Design review of a minibinder against a Streptomyces hemerythrin domain-containing protein

The target was a hemerythrin domain-containing protein from Streptomyces, with this sequence: MTHGTGVIAEIRADHREAQERIARLEALPVEDLRCRALADELTALLVRTAVAEETHVYPVVRERLGNGRELADQEVSAHTRIEEILKELEDLEADDPRFTEGLSTLKSVVSAQALDEEVRLLPELARACSEQELNTLGQLVRRTKETAPTRPHPSLPTAPPAITFVAPGVGFVDRLRDTLSGRPH

The starting design was a 70-residue minibinder: SLADRLLDEFLAKMEAYLEEVAGQIRNEQKVTDVYGLASLKFFIAAQNGEASIEASMDEFKAKIQDVIAQ

Predicted complex (target, then binder):
């Protein structure tokens, strides 16, 4: 009847949104003034998705799946790589050749992580959790995204307990910086 | 900007310290608040060319230890 409920649907939707935003960026001319703003919005999406998954989803994966530690560690490693790329892009103008190169690398890494998560992790999570547990995780993920960082922080803690109080603090600071600088998220 | 780079360095140091003491924290919201205010104070100081990461970390650690003690 449904393909994925709760958190599974949420994660798939985030993957599609990220892919769509990358496609829009690729379609713009290199000198287009909108490139920076779209890249900043994409950054915020990728970061809040990563933080929410690290806070709520991967602890469950580690606890319940026989190979859960390996599965979760691989996704966290990919998130860190994504945030490193995003951090490098932050200091580049859209017409810098390194910006275009970085976006191409980002597309590859984001696409690979999304595919790996959807093929390897999400089916096992769906088998290990009841529908109600998946719905509860989805609600927790949505709530965490509201206070998550909007800028890349590759050194941010990636697991509870630290992520649960560090990430909202960083998110507050990021949103203040965004307001003062006019940066979208 | 220079202030943004300094802030990022300060944030990373605070994050590392919080991870070190995470097991002692009971009041997560108060720690989040302390982190946010320390970051704001530091950013303002950095924009004015007055920031010291060492001094700001010393103050931050002291405030976090106060939260842990409560």
């Amino acid at each position: 009847m449904t393909h994925g409920t709760g958190v599974i649907a949420e994660i798939r939707a985030d993957h599609r949104e990220a892919q769509e935003r990358i496609a829009r960026l690729e379609a713009l001319p290199v000198e287009d003034l909108r490139c920076r703003a779209l890249a900043d919005e994409l950054t915020a999406l990728l970061v809040r998705t990563a933080v929410a998954e690290e806070t709520h989803v991967y602890p469950v994966v580690r606890e319940r799946l026989g190979n859960g530690r390996e599965l979760a560690d691989q996704e966290v490693s990919a998130h860190t790589r994504i945030e490193e790329i995003l951090k490098e892009l932050e200091d580049l103008e859209a017409d810098d050749p390194r910006f275009t190169e970085g976006l191409s690398t980002l597309k590859s890494v984001v696409s690979a992580q999304a595919l790996d998560e959807e093929v390897r992790l999400l089916p096992e999570l769906a088998r290990a959790c009841s529908e109600q547990e998946l719905n509860t995780l989805g609600q927790l993920v949505r709530r965490t995204k509201e206070t998550a960082p909007t800028r890349p922080h590759p050194s941010l803690p990636t697991a509870p307990p630290a992520i649960t109080f560090v990430a909202p603090g960083v998110g507050f600071v990021d949103r203040l910086r965004d307001t003062l600088s006019g940066r979208p998220h | 900007s220079l202030a943004d780079r300094l802030l990022d360095e300060f944030l990373a140091k605070m994050e590392a310290y919080l991870e070190e003491v995470a097991g002692q924290i009971r009041n997560e919201q108060k720690v989040t608040d302390v982190y946010g205010l320390a970051s704001l104070k530091f950013f303002i100081a950095a924009q004015n060319g007055e920031a010291s990461i060492e001094a700001s970390m010393d103050e931050f650690k002291a405030k976090i230890q106060d939260v842990i003690a409560q």

Every structure and binding outcome described here was computed, and none was measured.

The first candidate carried F43->V in the binder's second helix and was predicted to bind the target far worse than the starting design. F43 had rested against target R177, and with valine there the binder could not be placed with confidence. A short, beta-branched side chain may reach the arginine less well, and it also suits a helix poorly.

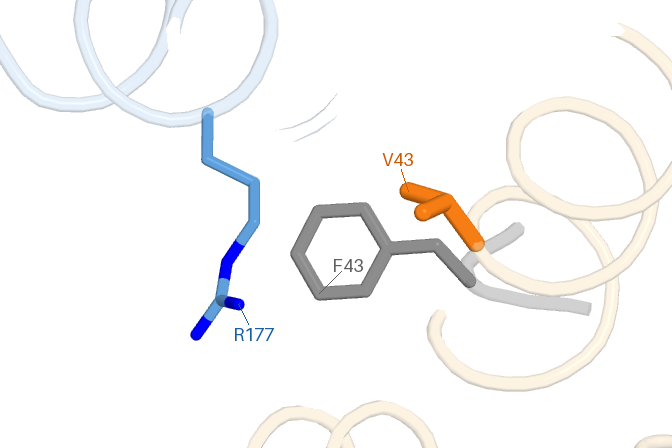
F43->V is shown beside target R177, with the old side chain in gray, the new one in orange and the target in blue. The close-ups each come from a single predicted structure, whose polar contacts are dashed; the description keeps to bonds found in a majority of the models.

The candidate with T32->Q, also in the second helix, was a comparable predicted hit to the starting design, which remained the parent sequence. T32 had hydrogen-bonded to the backbone of target F165 and touched target P168. Glutamine simply lay against F165, and binder F43 lost its contact with target R177. The threonine's hydrogen bond therefore appeared dispensable.

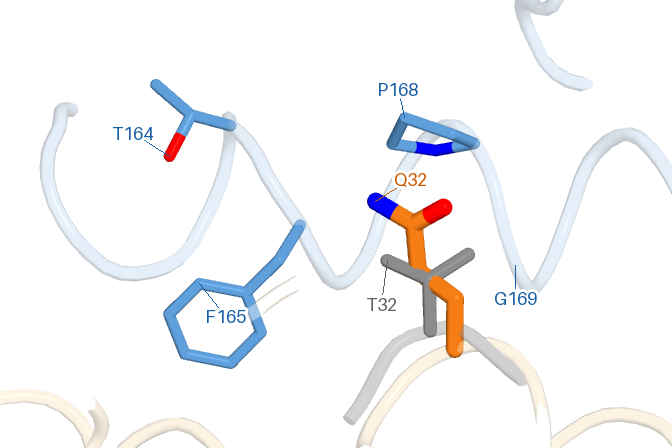
T32->Q is shown with target T164, F165, P168 and G169.

Together, A12->S, E15->I and Y35->T seemed to diminish predicted affinity sharply. In the first helix, A12 had only grazed target S155, while E15 had lain against target L156, V166 and V170. In the second, Y35 had covered target G169 and V170. No reliable complex emerged. Losing the aromatic ring may have mattered, but the three effects could not be separated.

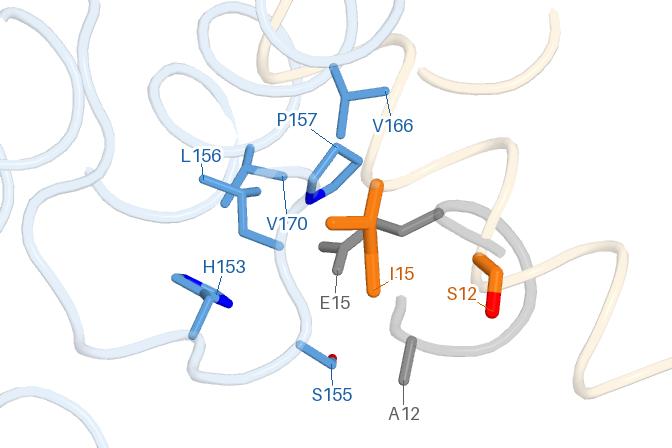
E15->I and A12->S are laid onto the parent's pose, near target S155, L156, V166 and V170.

With E28->M in the second helix, the binder was expected to bind far worse. E28 had hydrogen-bonded to target T164 and leaned on target F165, whereas the mutant had no trustworthy binding mode. Methionine cannot replace that hydrogen bond, but it should suit a neighboring phenylalanine, so the contacts did not explain a loss this large.

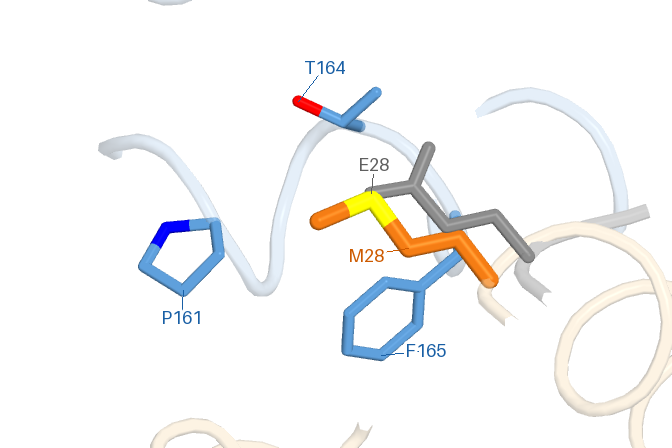
E28->M is shown with target P161, T164 and F165.

The candidate combining D4->G, E15->D and Y35->H was a much weaker predicted hit than the parent sequence, and its placement was uncertain. Glycine removed the first-helix carboxylate that had paired with target R177. Aspartate kept a negative charge beside target L156, V166 and V170, and histidine offered a smaller, more polar ring to target G169 and V170. Any of these could have contributed.

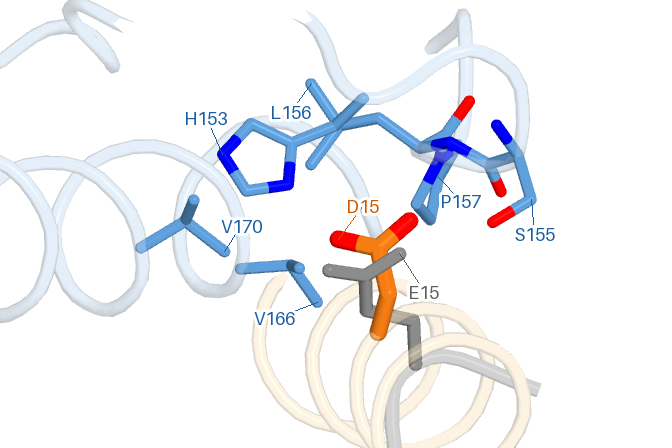
E15->D is laid onto the parent's pose, near target L156, V166 and V170.

L7->F, in the first helix, appeared to reduce modelled affinity greatly. L7 had sat against target R177, and no dependable complex was found for the mutant. Binder D4, D8 and F43 all met that same arginine, so a rigid ring may have been too bulky for the space among them.

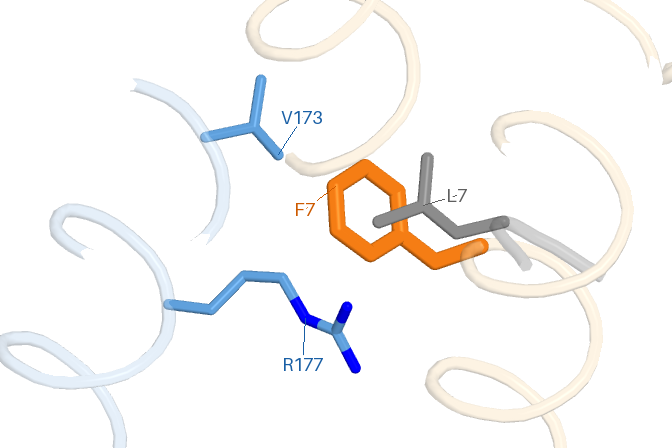
L7->F is shown with target V173 and R177.

With E15->H in the first helix, the binder was predicted to bind far better, and this candidate became the parent sequence. Histidine kept the glutamate's contacts with target L156, V166 and V170, added packing against target S155 and P157, and hydrogen-bonded to S155. One plausible reason for the gain was that a largely neutral, polar side chain had replaced a carboxylate, which is costly to strip of water against a nonpolar patch. How much the added contacts contributed was unclear.

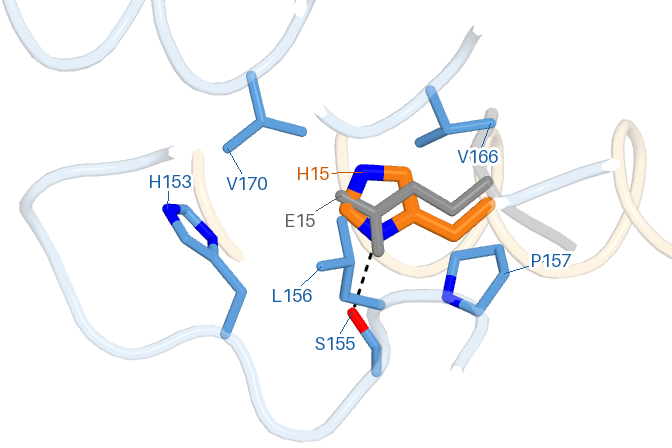
E15->H is shown with target H153, S155, L156, P157, V166 and V170.

The candidate with D4->Y, H15->I and E19->F, all in the first helix, was a far weaker computed hit than the new parent sequence. The mutations removed the charge that paired with target R177, the ring that hydrogen-bonded to target S155 and the glutamate that touched target P157. The binder could not be positioned reliably. Making these sites more hydrophobic together did not help, though no single mutation could be blamed.

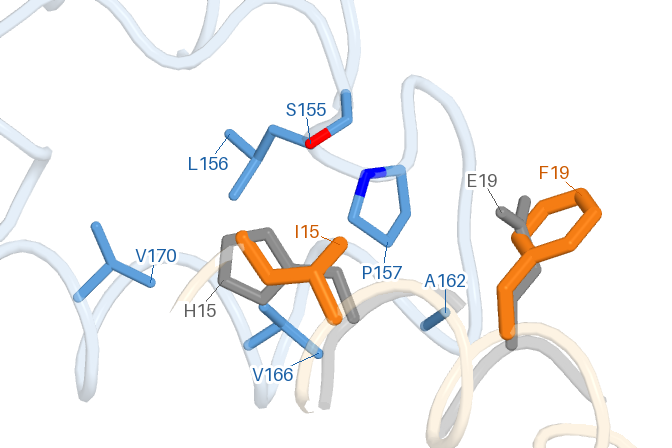
H15->I and E19->F are shown with target S155, L156, P157, A162, V166 and V170.

L7->V, D8->I and L40->K together seemed to cut predicted affinity severely, leaving no credible model of the complex. L7 had touched target R177, and D8 had formed salt bridges with target K87 and R177, although it also lay near the like charge of target E90. L40, in the second helix, had met target L176. The lost salt bridges, the shorter side chain at position 7 and a lysine facing a leucine were all possible causes.

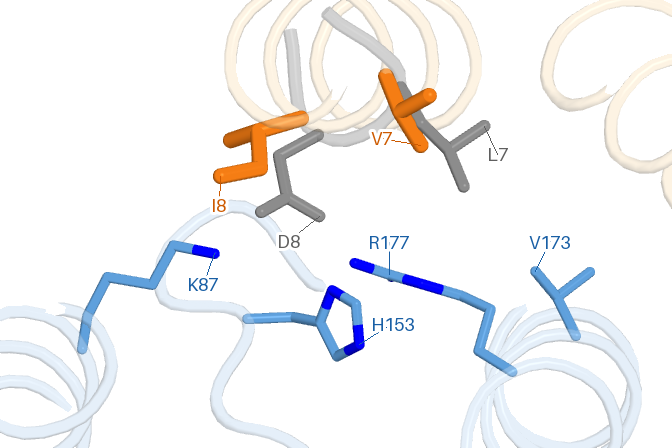
D8->I and L7->V are laid onto the parent's pose, near target K87, H153, V173 and R177.

With L40->M alone, the binder was expected to bind better, and the mutation joined E15->H in the parent sequence. Methionine lay against target L176 just as leucine had, so the contacts gave no clear explanation. Its flexible, unbranched chain may have fitted that hydrophobic surface more comfortably.

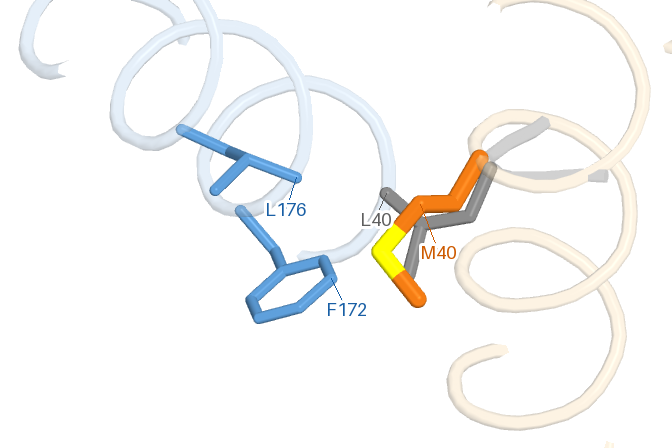
L40->M is shown with target F172 and L176.

The candidate with M14->Q, E28->P and F43->L was a stronger predicted hit than the parent sequence, and all three mutations were carried forward. Position 14, in the first helix, had no consistent contact with the target before or after. P28 gave up the hydrogen bond to target T164 but stayed against target F165, and L43 still met target R177. Elsewhere, binder M40 gained a contact with target V173, while binder D8 lost its salt bridge to R177.

Proline is often tolerated near the start of a helix, where position 28 sat, and leucine may have supplied the reach that valine lacked at position 43. None of the three was tested alone, so the gain belonged to the set.

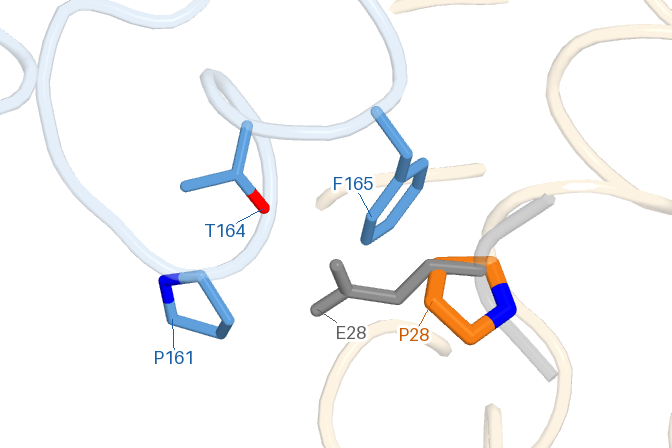
E28->P is shown with target P161, T164 and F165.

The combination of D4->N, L7->A and S39->D appeared to lower computed affinity greatly, and no convincing bound arrangement remained. D4 and L7 had both engaged target R177, by charge and by packing, and S39 in the second helix had sat against target V173. A looser hold on the arginine or a new charge facing the valine could each have been responsible.

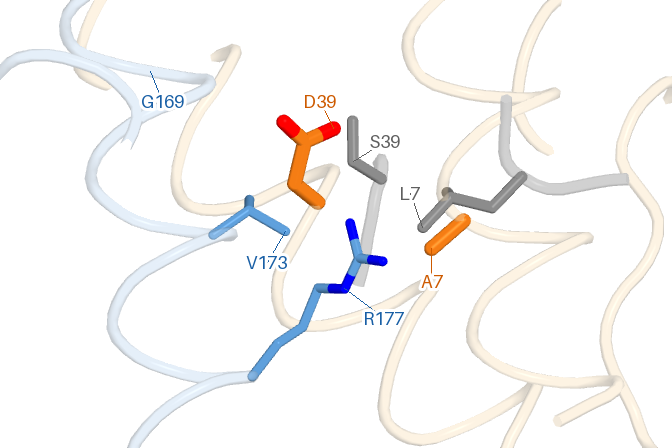
S39->D and L7->A are shown with target G169, V173 and R177.

With Y35->N, the binder was predicted to bind far worse. Tyrosine had lain across target G169 and V170, whereas asparagine only brushed those residues and target F165 and V166. Binder H15 also lost its packing against target S155, and binder M40 traded target V173 for F172. Glycine leaves the backbone exposed for a broad ring to cover, which a small polar side chain probably cannot do. This reading also fitted the earlier candidates containing Y35->T and Y35->H.

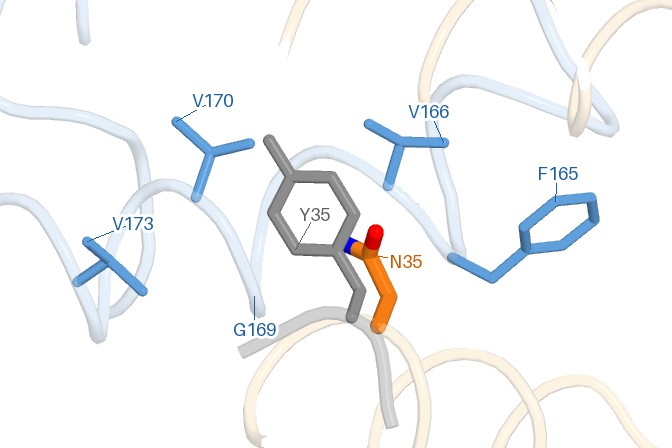
Y35->N is shown with target F165, V166, G169, V170 and V173.

The candidate with D4->Q was a much weaker modelled hit than the parent sequence. The salt bridge to target R177 became a hydrogen bond, binder L43 lost contact with that arginine, and binder H15 no longer packed against target S155. This suggested that the negative charge itself mattered at position 4, consistent with the combinations that had put glycine, tyrosine or asparagine there.

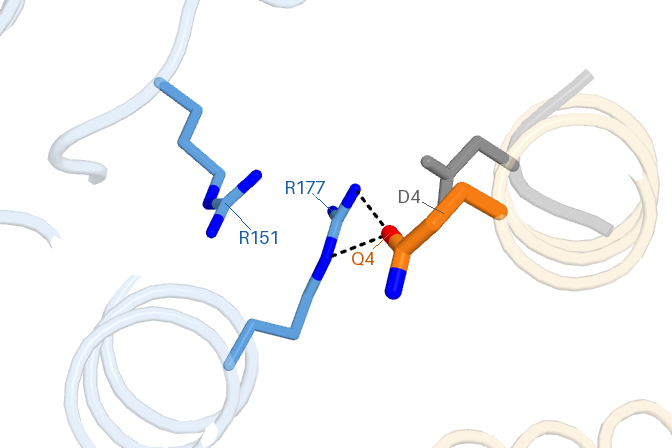
D4->Q is shown with target R151 and R177.

E19->Q, in the first helix, seemed to leave predicted affinity intact and was not carried forward. Glutamine rested on target P157 as glutamate had. The two side chains have nearly the same shape, so this contact probably depended little on charge.

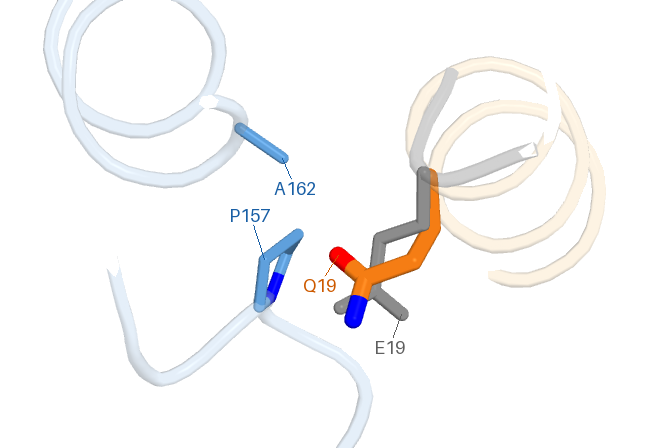
E19->Q is shown with target P157 and A162.

With H15->S, the binder was expected to bind about as well as the parent sequence, which was retained. Serine touched only target V166, giving up the hydrogen bond to target S155 and the packing against S155, L156 and P157. Binder D8 regained its salt bridge with target R177 and binder E19 reached target A162, while binder M40 and L43 lost their contacts with target V173 and R177, respectively. These shifts may have offset one another. The result also suggested that the earlier gain at position 15 owed more to removing glutamate than to histidine's particular contacts.

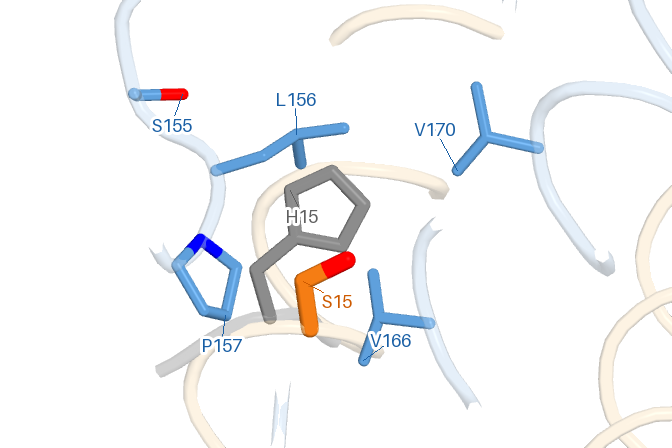
H15->S is shown with target S155, L156, P157, V166 and V170.

The best design overall carried M14->Q, E15->H, E28->P, L40->M and F43->L. It had a confidently modelled interface and was predicted to bind far better than the starting design.

Its sequence was: SLADRLLDEFLAKQHAYLEEVAGQIRNPQKVTDVYGLASMKFLIAAQNGEASIEASMDEFKAKIQDVIAQ

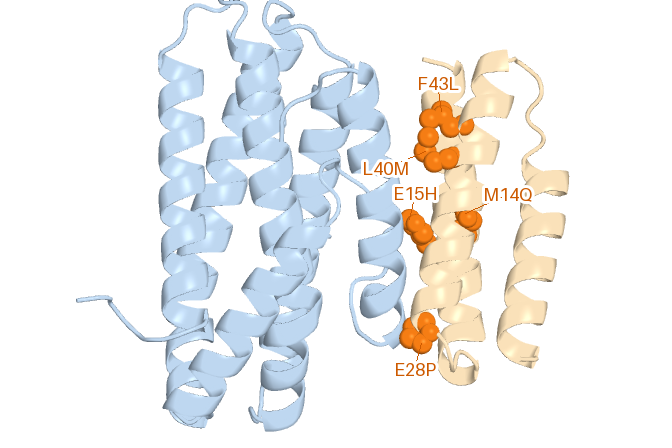
The whole final complex is shown with the target in pale blue, the binder in pale orange and the side chains that differ from the start as orange spheres.

Taken together, the predictions favored a binder that surrounded target R177 and covered the largely nonpolar surface running from target L156 to L176. Around the arginine they favored aspartate at binder position 4, leucine at 7, and leucine or phenylalanine at 43, with binder D8 pairing with target K87 nearby. Along the nonpolar surface they favored tyrosine at binder position 35 over target G169 and V170, and methionine at 40 against target V173 and L176. Binder position 15 did best with an uncharged polar side chain, either histidine or serine. Binder L18, A22, I25, P28 and V31 enclosed target F165, although of these only position 28 was varied. Binder positions 19 and 32 each tolerated glutamine.

The single mutations that the predictions disfavored were neutralizing binder D4, enlarging L7 to phenylalanine, shrinking Y35 to asparagine, and placing valine at 43 or methionine at 28. They also argued against keeping glutamate at binder position 15. Charged residues at binder positions 39 and 40 and isoleucine at 8 or 15 appeared only in combinations predicted to bind far worse, so the case for avoiding each was less certain.